# Nanobody design against a CsbD-like protein

The target is a CsbD-like domain-containing protein from Acidobacteriota.

Target sequence: MKKQEARGKAKKVQGRVKEAVGKATGDRELERKGARQRAEGAVQEGVGKARRKIGDLADGIAKGIQR

Starting nanobody, numbered sequentially along the chain: EVQLVESGGGLVQAGGSLRLSCVASGIILGDNLVAWYRQPPGNERDWVATIIGGLTYYADSVKGRFTVSRDNAKNTLYLQMNSLEPEDTATYYCWDGYTRIWGQGTLVTVSS

Predicted structure:
């Protein structure tokens, strides 16, 4: 849950660094790998956010039922 | 005027260790994005590692064996290479992302 979101964000950031270095050095392979890793991290981050929001909603419903 | 000078290369047996240095002059590395690349004989340059601020990133082939660090007081970037393999044989270059300047390279030869 929170770990998956954090892992996704870290992967996205690492991919952005690789992409930027690849663009600046003319290293097309690194640029492509970085862009792929950034996209994969963004997907993983989004899944983590969705799971966390569902959990927060469930907790809020439970608390609202309690007196 | 602006220069990056690598040193510390040499001949080492497989399983050995070397520490490379990259000394900058004419610029202050500070928190700049600085990278290590390597060029194996007869091949293109391959990315090895990057440091930006206090964060480090590594190619999969060197993770757990190589460590990049920086000594700002000496305006120097280091690459500690452990558990060296013959496939690590290459000329190693440092690169500063702010100036986009390459060093001249230092040759590392790992014998089996």
């Amino acid at each position: 849950m929170k770990k998956q979101e954090a892992r996704g964000k870290a992967k996205k950031v690492q991919g952005r660094v690789k992409e930027a270095v690849g663009k600046a050095t003319g290293d097309r392979e690194l640029e492509r790998k970085g862009a792929r890793q950034r996209a994969e991290g963004a997907v993983q981050e989004g899944v983590g956010k969705a799971r966390r929001k569902i959990g927060d909603l469930a907790d809020g419903i439970a608390k609202g039922i309690q007196r | 005027e602006v220069q990056l000078v690598e040193s510390g290369g040499g001949l080492v047996q497989a399983g050995g260790s070397l520490r490379l240095s990259c000394v900058a002059s004419g610029i202050i590395l500070g928190d700049n994005l600085v990278a290590w690349y390597r060029q194996p004989p007869g091949n293109e340059r391959d990315w090895v590692a990057t440091i930006i601020g206090g964060l480090t990133y590594y190619a999969d082939s060197v993770k757990g064996r190589f460590t990049v660090s920086r000594d700002n007081a000496k305006n120097t970037l280091y690459l500690q290479m452990n558990s060296l393999e013959p496939e690590d044989t290459a000329t190693y270059y440092c690169w500063d992302g702010y100036t986009r300047i390459w060093g001249q390279g230092t040759l590392v030869t790992v014998s089996s």

All structures and outcomes described here were computed, and none has been tested by experiment.

## 1. Ala35 to Leu

Ala35, in the binder's CDR1, only grazed the target's Val21. The variant with Leu here ranked worse than the starting design, which remained the working design. No reliable binding arrangement was predicted, so new contacts could not be assigned. The site may have too little room for a larger, branched side chain.

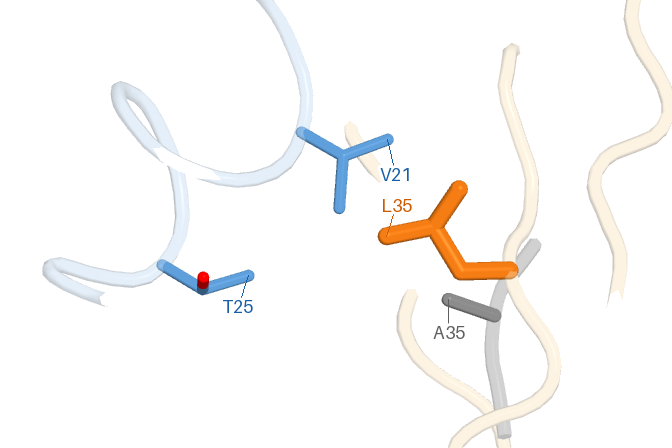
Ala35 to Leu near the target's Val21 and Thr25, with the old side chain in gray, the new one in orange and target residues in blue. The close-ups each come from a single predicted structure, whose polar contacts are dashed; the discussion ignores those that don't recur across predictions.

## 2. Thr50 to Ile

The binder's Thr50, in CDR2, made slight contact with the target's Val17 and Val21. Changing it to Ile gave a better rank, and this became the working design.

Ile50 rested against the target's Lys18 and Val21. Elsewhere, the binder's Ile52 gained contact with target Val17, and its Trp95 with target Val21. Ile is branched like Thr but larger and wholly nonpolar, which probably suits a valine and the hydrocarbon stem of a lysine. The gain came even though the binder's Asp46 now lay near the target's similarly charged Asp27.

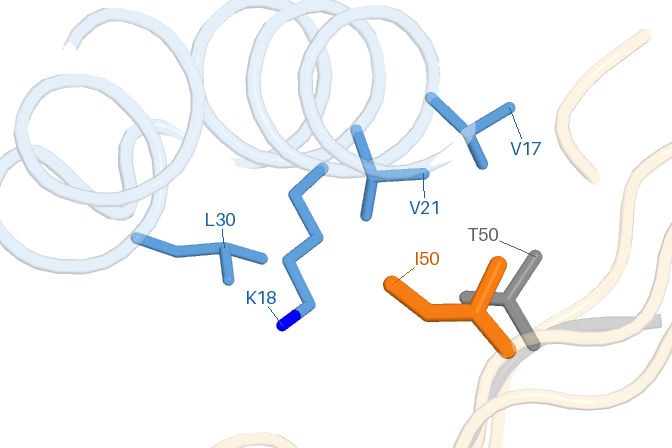
Thr50 to Ile beside the target's Val17, Lys18, Val21 and Leu30.

## 3. Val34 to Leu

Val34, in CDR1, had no consistent contact with the target. With Leu in its place the design ranked about the same, and the mutation was not kept. Leu34 did not engage the target either, so the extra carbon probably had nothing to add to the interface.

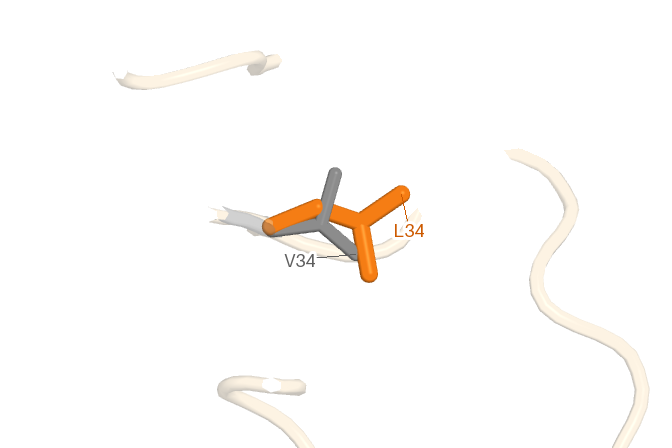
Val34 to Leu, with no target residue near enough to be drawn.

## 4. Ile52 to Leu, Tyr57 to Leu and Tyr98 to Lys

In CDR2, Ile52 lay against the target's Val17, and Tyr57 against its Gln14 and Val17. Tyr98, in CDR3, made no lasting contact. The triple variant ranked better and became the working design.

Leu57 kept the tyrosine's partners and added the target's Lys18, while Leu52 only brushed Val17 and Lys98 stayed off the target. A branched aliphatic side chain at 57 may fit this stretch of helix better than a flat ring, but the variant could not separate the three mutations.

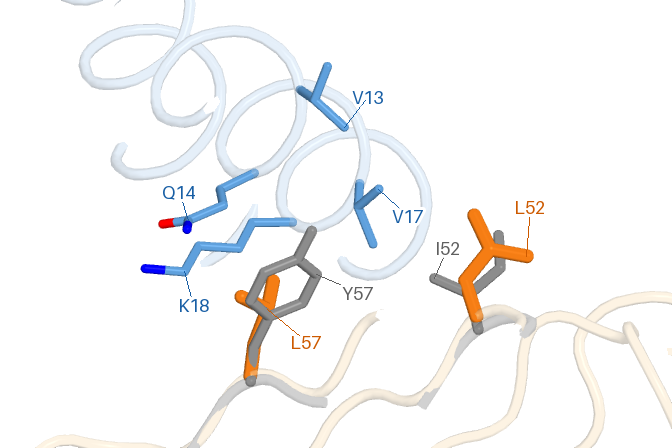
Tyr57 to Leu and Ile52 to Leu beside the target's Val13, Gln14, Val17 and Lys18.

## 5. Gly54 to Ser

Gly54, in CDR2, had no regular partner on the target. Substituting Ser left the rank essentially unchanged, so the working design kept Gly. Ser54 found no partner either, and the loop apparently tolerated a small side chain here.

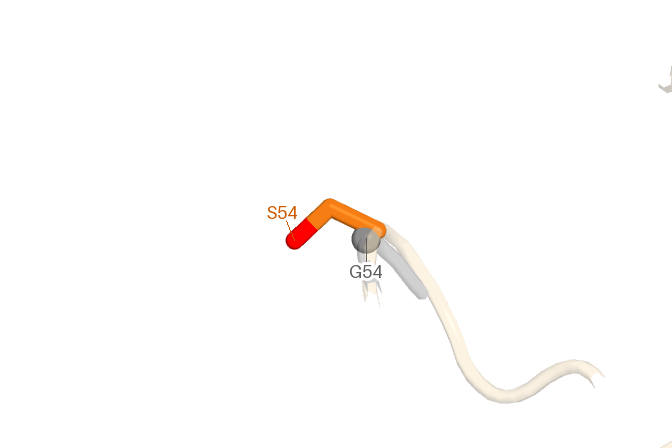
Gly54 to Ser, with no target residue close enough to show.

## 6. Ile28 to Thr

The CDR1 residue Ile28 made no persistent contact with the target. The Thr variant ranked about level with the working design and was set aside. Thr28 also stayed clear of the target, which probably explains why added polarity mattered so little.

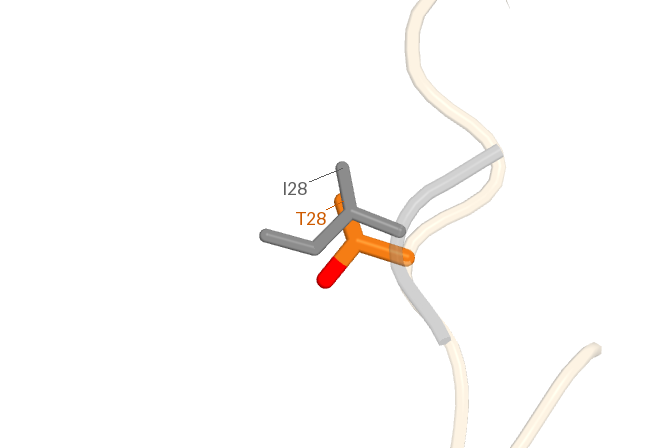
Ile28 to Thr, with no target residue within drawing range.

## 7. Asp31 to Asn, Val34 to Leu, Gly54 to Ser and Arg100 to Lys

Of these binder residues, only Arg100 in CDR3 touched the target consistently, at Ala24. Together the mutations ranked better, and all four entered the working design.

Lys100 still met the target's Ala24, and the other three remained out of contact, so their contacts do not explain the gain. Leu34 and Ser54 had each made little difference alone. That points tentatively to Asn31, Lys100 or an effect of the combination.

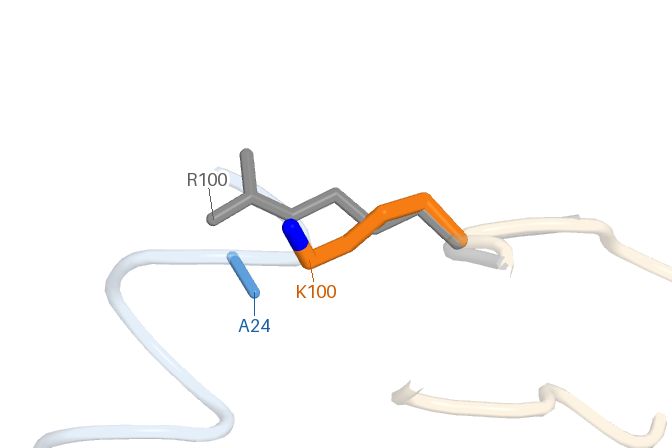
Arg100 to Lys next to the target's Ala24.

## 8. Leu52 to Ile, Leu57 to Tyr, Gly97 to Ala and Lys100 to Arg

On the target, Leu52 had grazed Val17, Leu57 had covered Gln14, Val17 and Lys18, and Lys100 had touched Ala24. Gly97, in CDR3, had no stable contact. This variant ranked far worse and was dropped.

Tyr57 missed the target's Lys18, and both Ile52 and the unmutated binder residue Leu55 lost hold of target Val17, although Ile50 gained it. Arg100 kept its contact, and Ala97 made none. The binder's Asp46 also approached the target's Glu29, another negative charge. Looser CDR2 packing is a plausible cause, though no single mutation can be blamed.

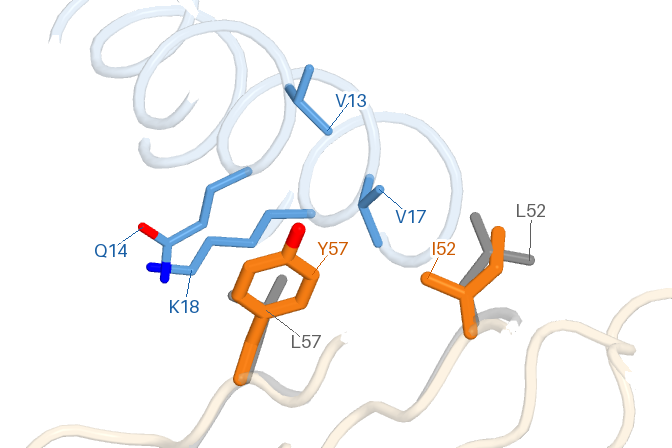
Leu57 to Tyr and Leu52 to Ile near the target's Val13, Gln14, Val17 and Lys18.

## 9. Leu33 to Val, Ile50 to Arg and Leu52 to Trp

The binder's Leu33, in CDR1, and Ile50 both leaned on the target's Val21. Ile50 also met target Lys18, and Leu52 skimmed target Val17. The result ranked far below the working design, which was retained.

The prediction gave no dependable placement of the binder. Arg50 would bring a positive charge to a nonpolar patch beside the target's Lys18, while Val33 would shorten a contacting side chain and Trp52 would add bulk. Any of these could have contributed.

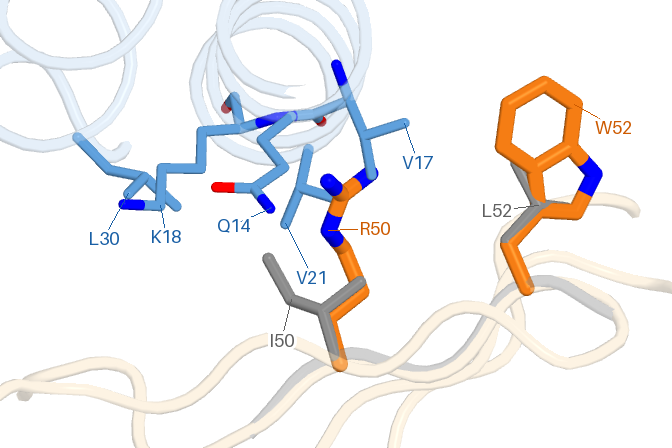
Ile50 to Arg and Leu52 to Trp, overlaid on the earlier design's pose, with the target's Gln14, Val17, Lys18, Val21 and Leu30.

## 10. Leu52 to Ile, Leu55 to Arg and Leu57 to Met

All three CDR2 leucines touched the target's Val17, Leu52 only lightly, and Leu57 also reached its Gln14 and Lys18. The variant ranked worse and was not adopted.

Met57 preserved the leucine's contacts, and Ile52 sat more firmly against target Val17, but Arg55 lay against target Val13 instead. Losing a nonpolar cover for Val17 at position 55 may have been the cost, although that mutation was not tested alone.

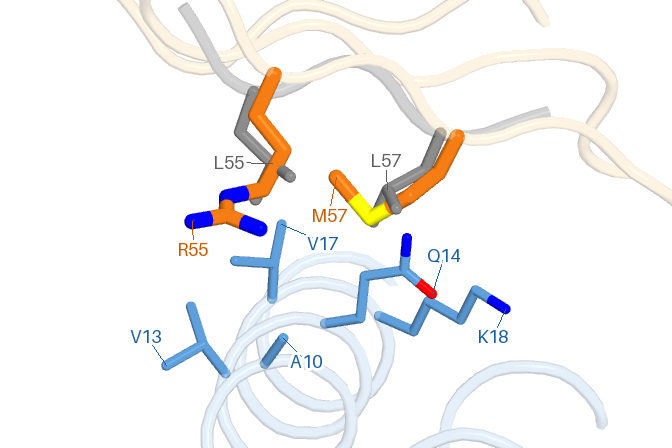
Leu57 to Met and Leu55 to Arg along the target's Ala10, Val13, Gln14, Val17 and Lys18.

## 11. Leu52 to Ile, Leu55 to Phe, Leu57 to Asn and Lys100 to Leu

These mutations replaced the same leucines around the target's Val17, along with the lysine that touched its Ala24. A far worse rank followed, and the working design stood. No trustworthy pose emerged. Polar Asn57 may have covered the helix poorly, or the Phe55 ring may have crowded it, but the effects could not be separated.

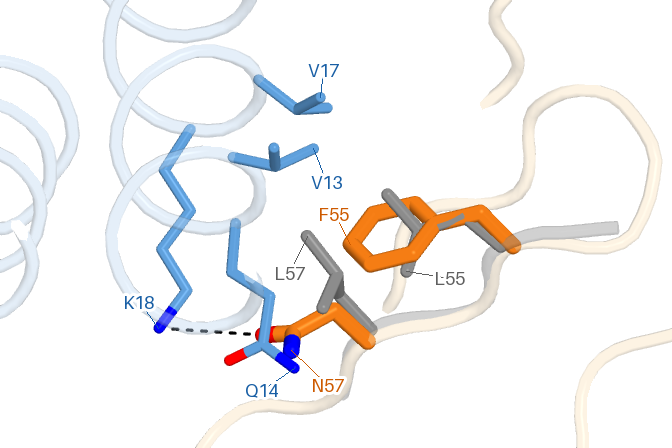
Leu57 to Asn and Leu55 to Phe with the target's Val13, Gln14, Val17 and Lys18.

## 12. Leu57 to Ala

The binder's Leu57 spanned the target's Gln14, Val17 and Lys18. Trimmed to Ala, it gave a variant that ranked worse, so Leu stayed.

Ala57 reached only Gln14. The binder's Leu55 picked up the target's Val13 and Gln14, and the backbone of binder Thr56 formed a hydrogen bond to that glutamine. These additions apparently did not make up for the lost reach to Val17 and Lys18.

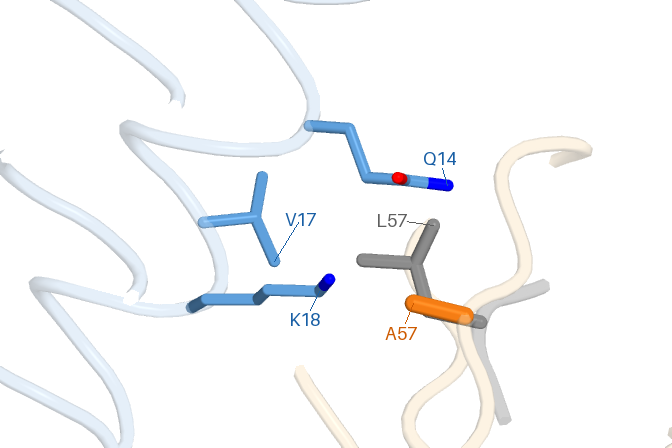
Leu57 to Ala facing the target's Gln14, Val17 and Lys18.

## 13. Leu57 to His

The same leucine, lying across the target's Gln14, Val17 and Lys18, was next changed to His. This variant ranked far worse and was discarded.

His57 touched Gln14 and Val17 and formed a hydrogen bond to Gln14, but it missed Lys18. The binder's Leu55 also lost target Val17, and its Lys100 lost target Ala24. A rigid, polar ring probably fits here less well than Leu. As with Ala57, a new hydrogen bond did not offset lost packing.

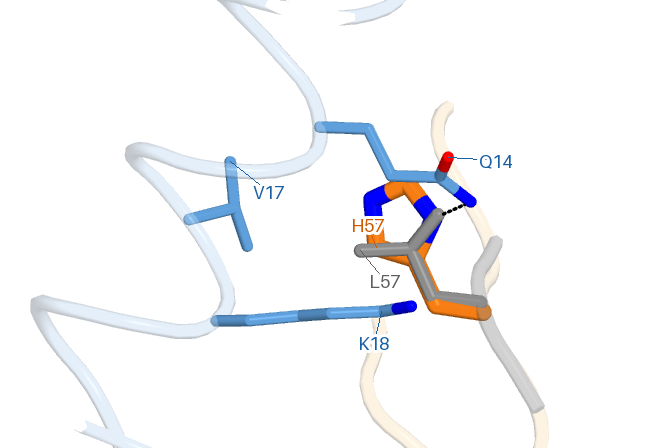
Leu57 to His facing the target's Gln14, Val17 and Lys18.

## 14. Ile50 to Thr, Leu57 to Tyr and Lys100 to Arg

These mutations restored three starting residues. On the target, Ile50 had contacted Lys18 and Val21, Leu57 had contacted Gln14, Val17 and Lys18, and Lys100 had met Ala24. The reversion ranked worse, leaving the working design in place.

Thr50 and Tyr57 each lost the target's Lys18 while keeping their other partners, and Arg100 still met Ala24. The binder's Leu55 again came away from target Val17. This pattern supports, without proving, the value of aliphatic packing around Val17 and Lys18.

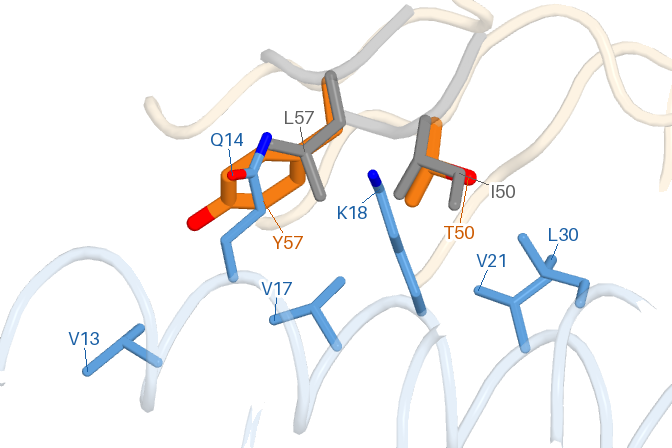
Leu57 to Tyr and Ile50 to Thr with the target's Val13, Gln14, Val17, Lys18, Val21 and Leu30.

## 15. Ile50 to Tyr, Leu55 to Ala, Leu57 to Glu and Lys100 to Glu

Between them, the three CDR2 residues had covered the target's Gln14, Val17, Lys18 and Val21, while Lys100 touched its Ala24. The variant ranked far worse and was not carried forward.

Its position on the target could not be predicted with confidence. Glu57 might in principle pair with the target's Lys18, but any such benefit was probably outweighed by changing the size or polarity of so many contacting side chains.

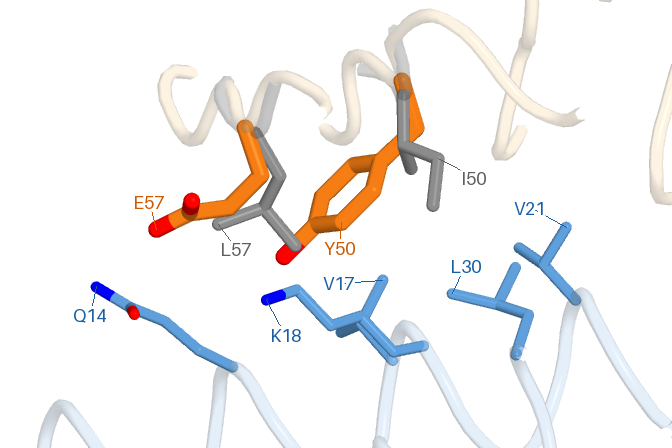
Ile50 to Tyr and Leu57 to Glu, superimposed on the earlier design's pose, with the target's Gln14, Val17, Lys18, Val21 and Leu30.

## 16. Leu33 to Arg, Ile50 to Val, Leu52 to Phe and Leu57 to Tyr

Leu33 and Ile50 had shared the target's Val21, Ile50 and Leu57 its Lys18, and Leu52 and Leu57 its Val17. Leu57 also touched target Gln14. Ranking far worse, this combination did not replace the working design.

No convincing complex was predicted. Possible causes include the charge of Arg33 beside the target's Val21, the shorter reach of Val50, and the bulky rings at 52 and 57.

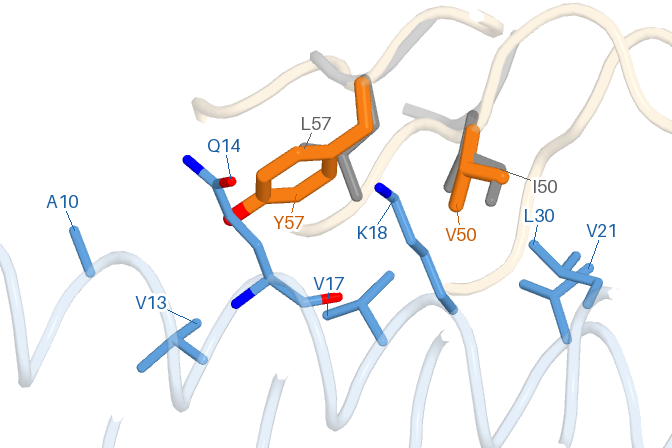
Ile50 to Val and Leu57 to Tyr, placed on the earlier design's pose, with target residues including Gln14, Val17, Lys18 and Val21.

## 17. Leu52 to Met

The binder's Leu52 made only glancing contact with the target's Val17. Met at this position ranked about the same, and Leu was kept. Met52 touched Val17 just as lightly, suggesting a site at the rim of the interface with little demand on shape.

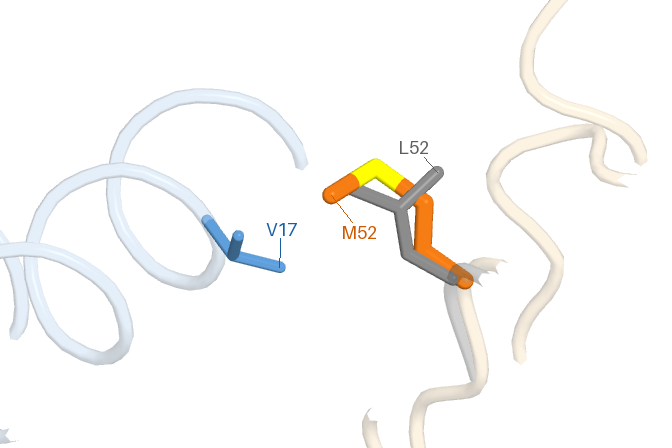
Leu52 to Met near the target's Val17.

## 18. Leu52 to Arg

Leu52, with its light touch on the target's Val17, was also changed to Arg. The rank hardly moved, and the working design was unchanged. Arg52 still grazed Val17, and its charged tip could presumably remain in solvent. The binder's Lys100 lost target Ala24 without evident cost, so that contact may be minor.

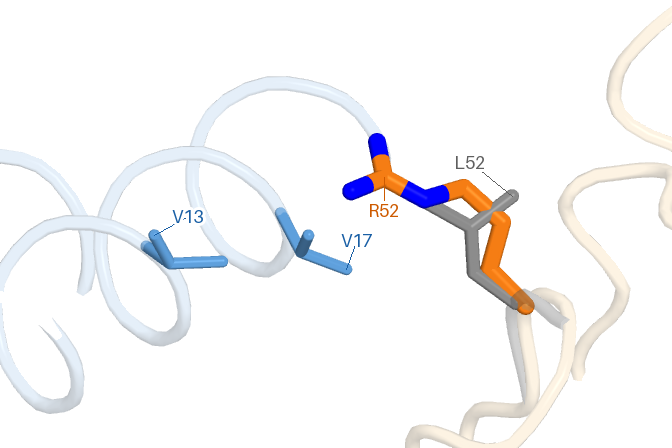
Leu52 to Arg near the target's Val13 and Val17.

## The final design

The best design overall was variant 7, which ranked far better than the start. It carried Asn31, Leu34, Ile50, Leu52, Ser54, Leu57, Lys98 and Lys100, and its predicted interface was moderately confident.

Final sequence: EVQLVESGGGLVQAGGSLRLSCVASGIILGNNLLAWYRQPPGNERDWVAIILGSLTLYADSVKGRFTVSRDNAKNTLYLQMNSLEPEDTATYYCWDGKTKIWGQGTLVTVSS

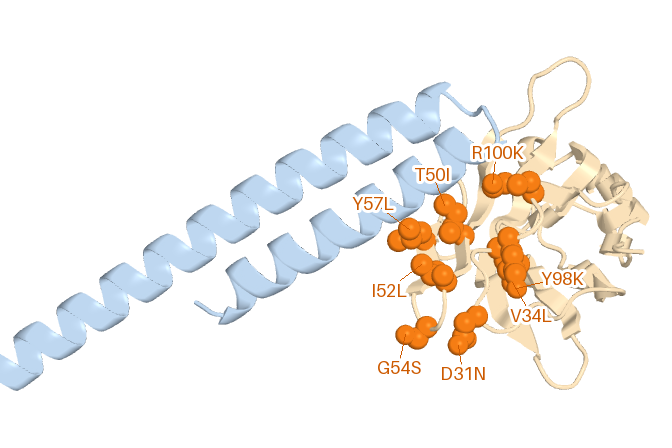
The final complex, with the target in pale blue, the binder in pale orange and side chains that differ from the start as orange spheres.

## What this target wants from a binder

The predictions favor nonpolar coverage of the target's helical face from Gln14 to Thr25. The clearest preferences were for medium-sized aliphatic side chains in the binder: Ile50 against target Lys18 and Val21, and Leu57 across target Gln14, Val17 and Lys18. Binder Leu33 on Val21 and Leu55 on Val17 also seem worth keeping, although they were only changed in combinations.

Aromatic binder residues, never mutated, supplied much of the remaining modelled interface. Tyr37 touched the target's Val21 and hydrogen-bonded to its Thr25 and loop residue Asp27. Trp47 met the target's Lys18 and Leu30, Trp95 its Val21, Ala24 and Thr25, and Trp102 its Thr25. The binder's Lys100 added a possibly dispensable contact with target Ala24.

Binder position 52 accepted Leu, Met or Arg, and the single mutations at 28, 34 and 54 mattered little. The predictions argue against enlarging Ala35 to Leu, shrinking Leu57, or giving position 57 a polar ring. Less certainly, they disfavor charges at 33, 50, 55 and 57 and large rings at 50 and 55. Above all, they favor preserving close nonpolar packing around the target's Val17, Lys18 and Val21, even when giving it up would gain a hydrogen bond.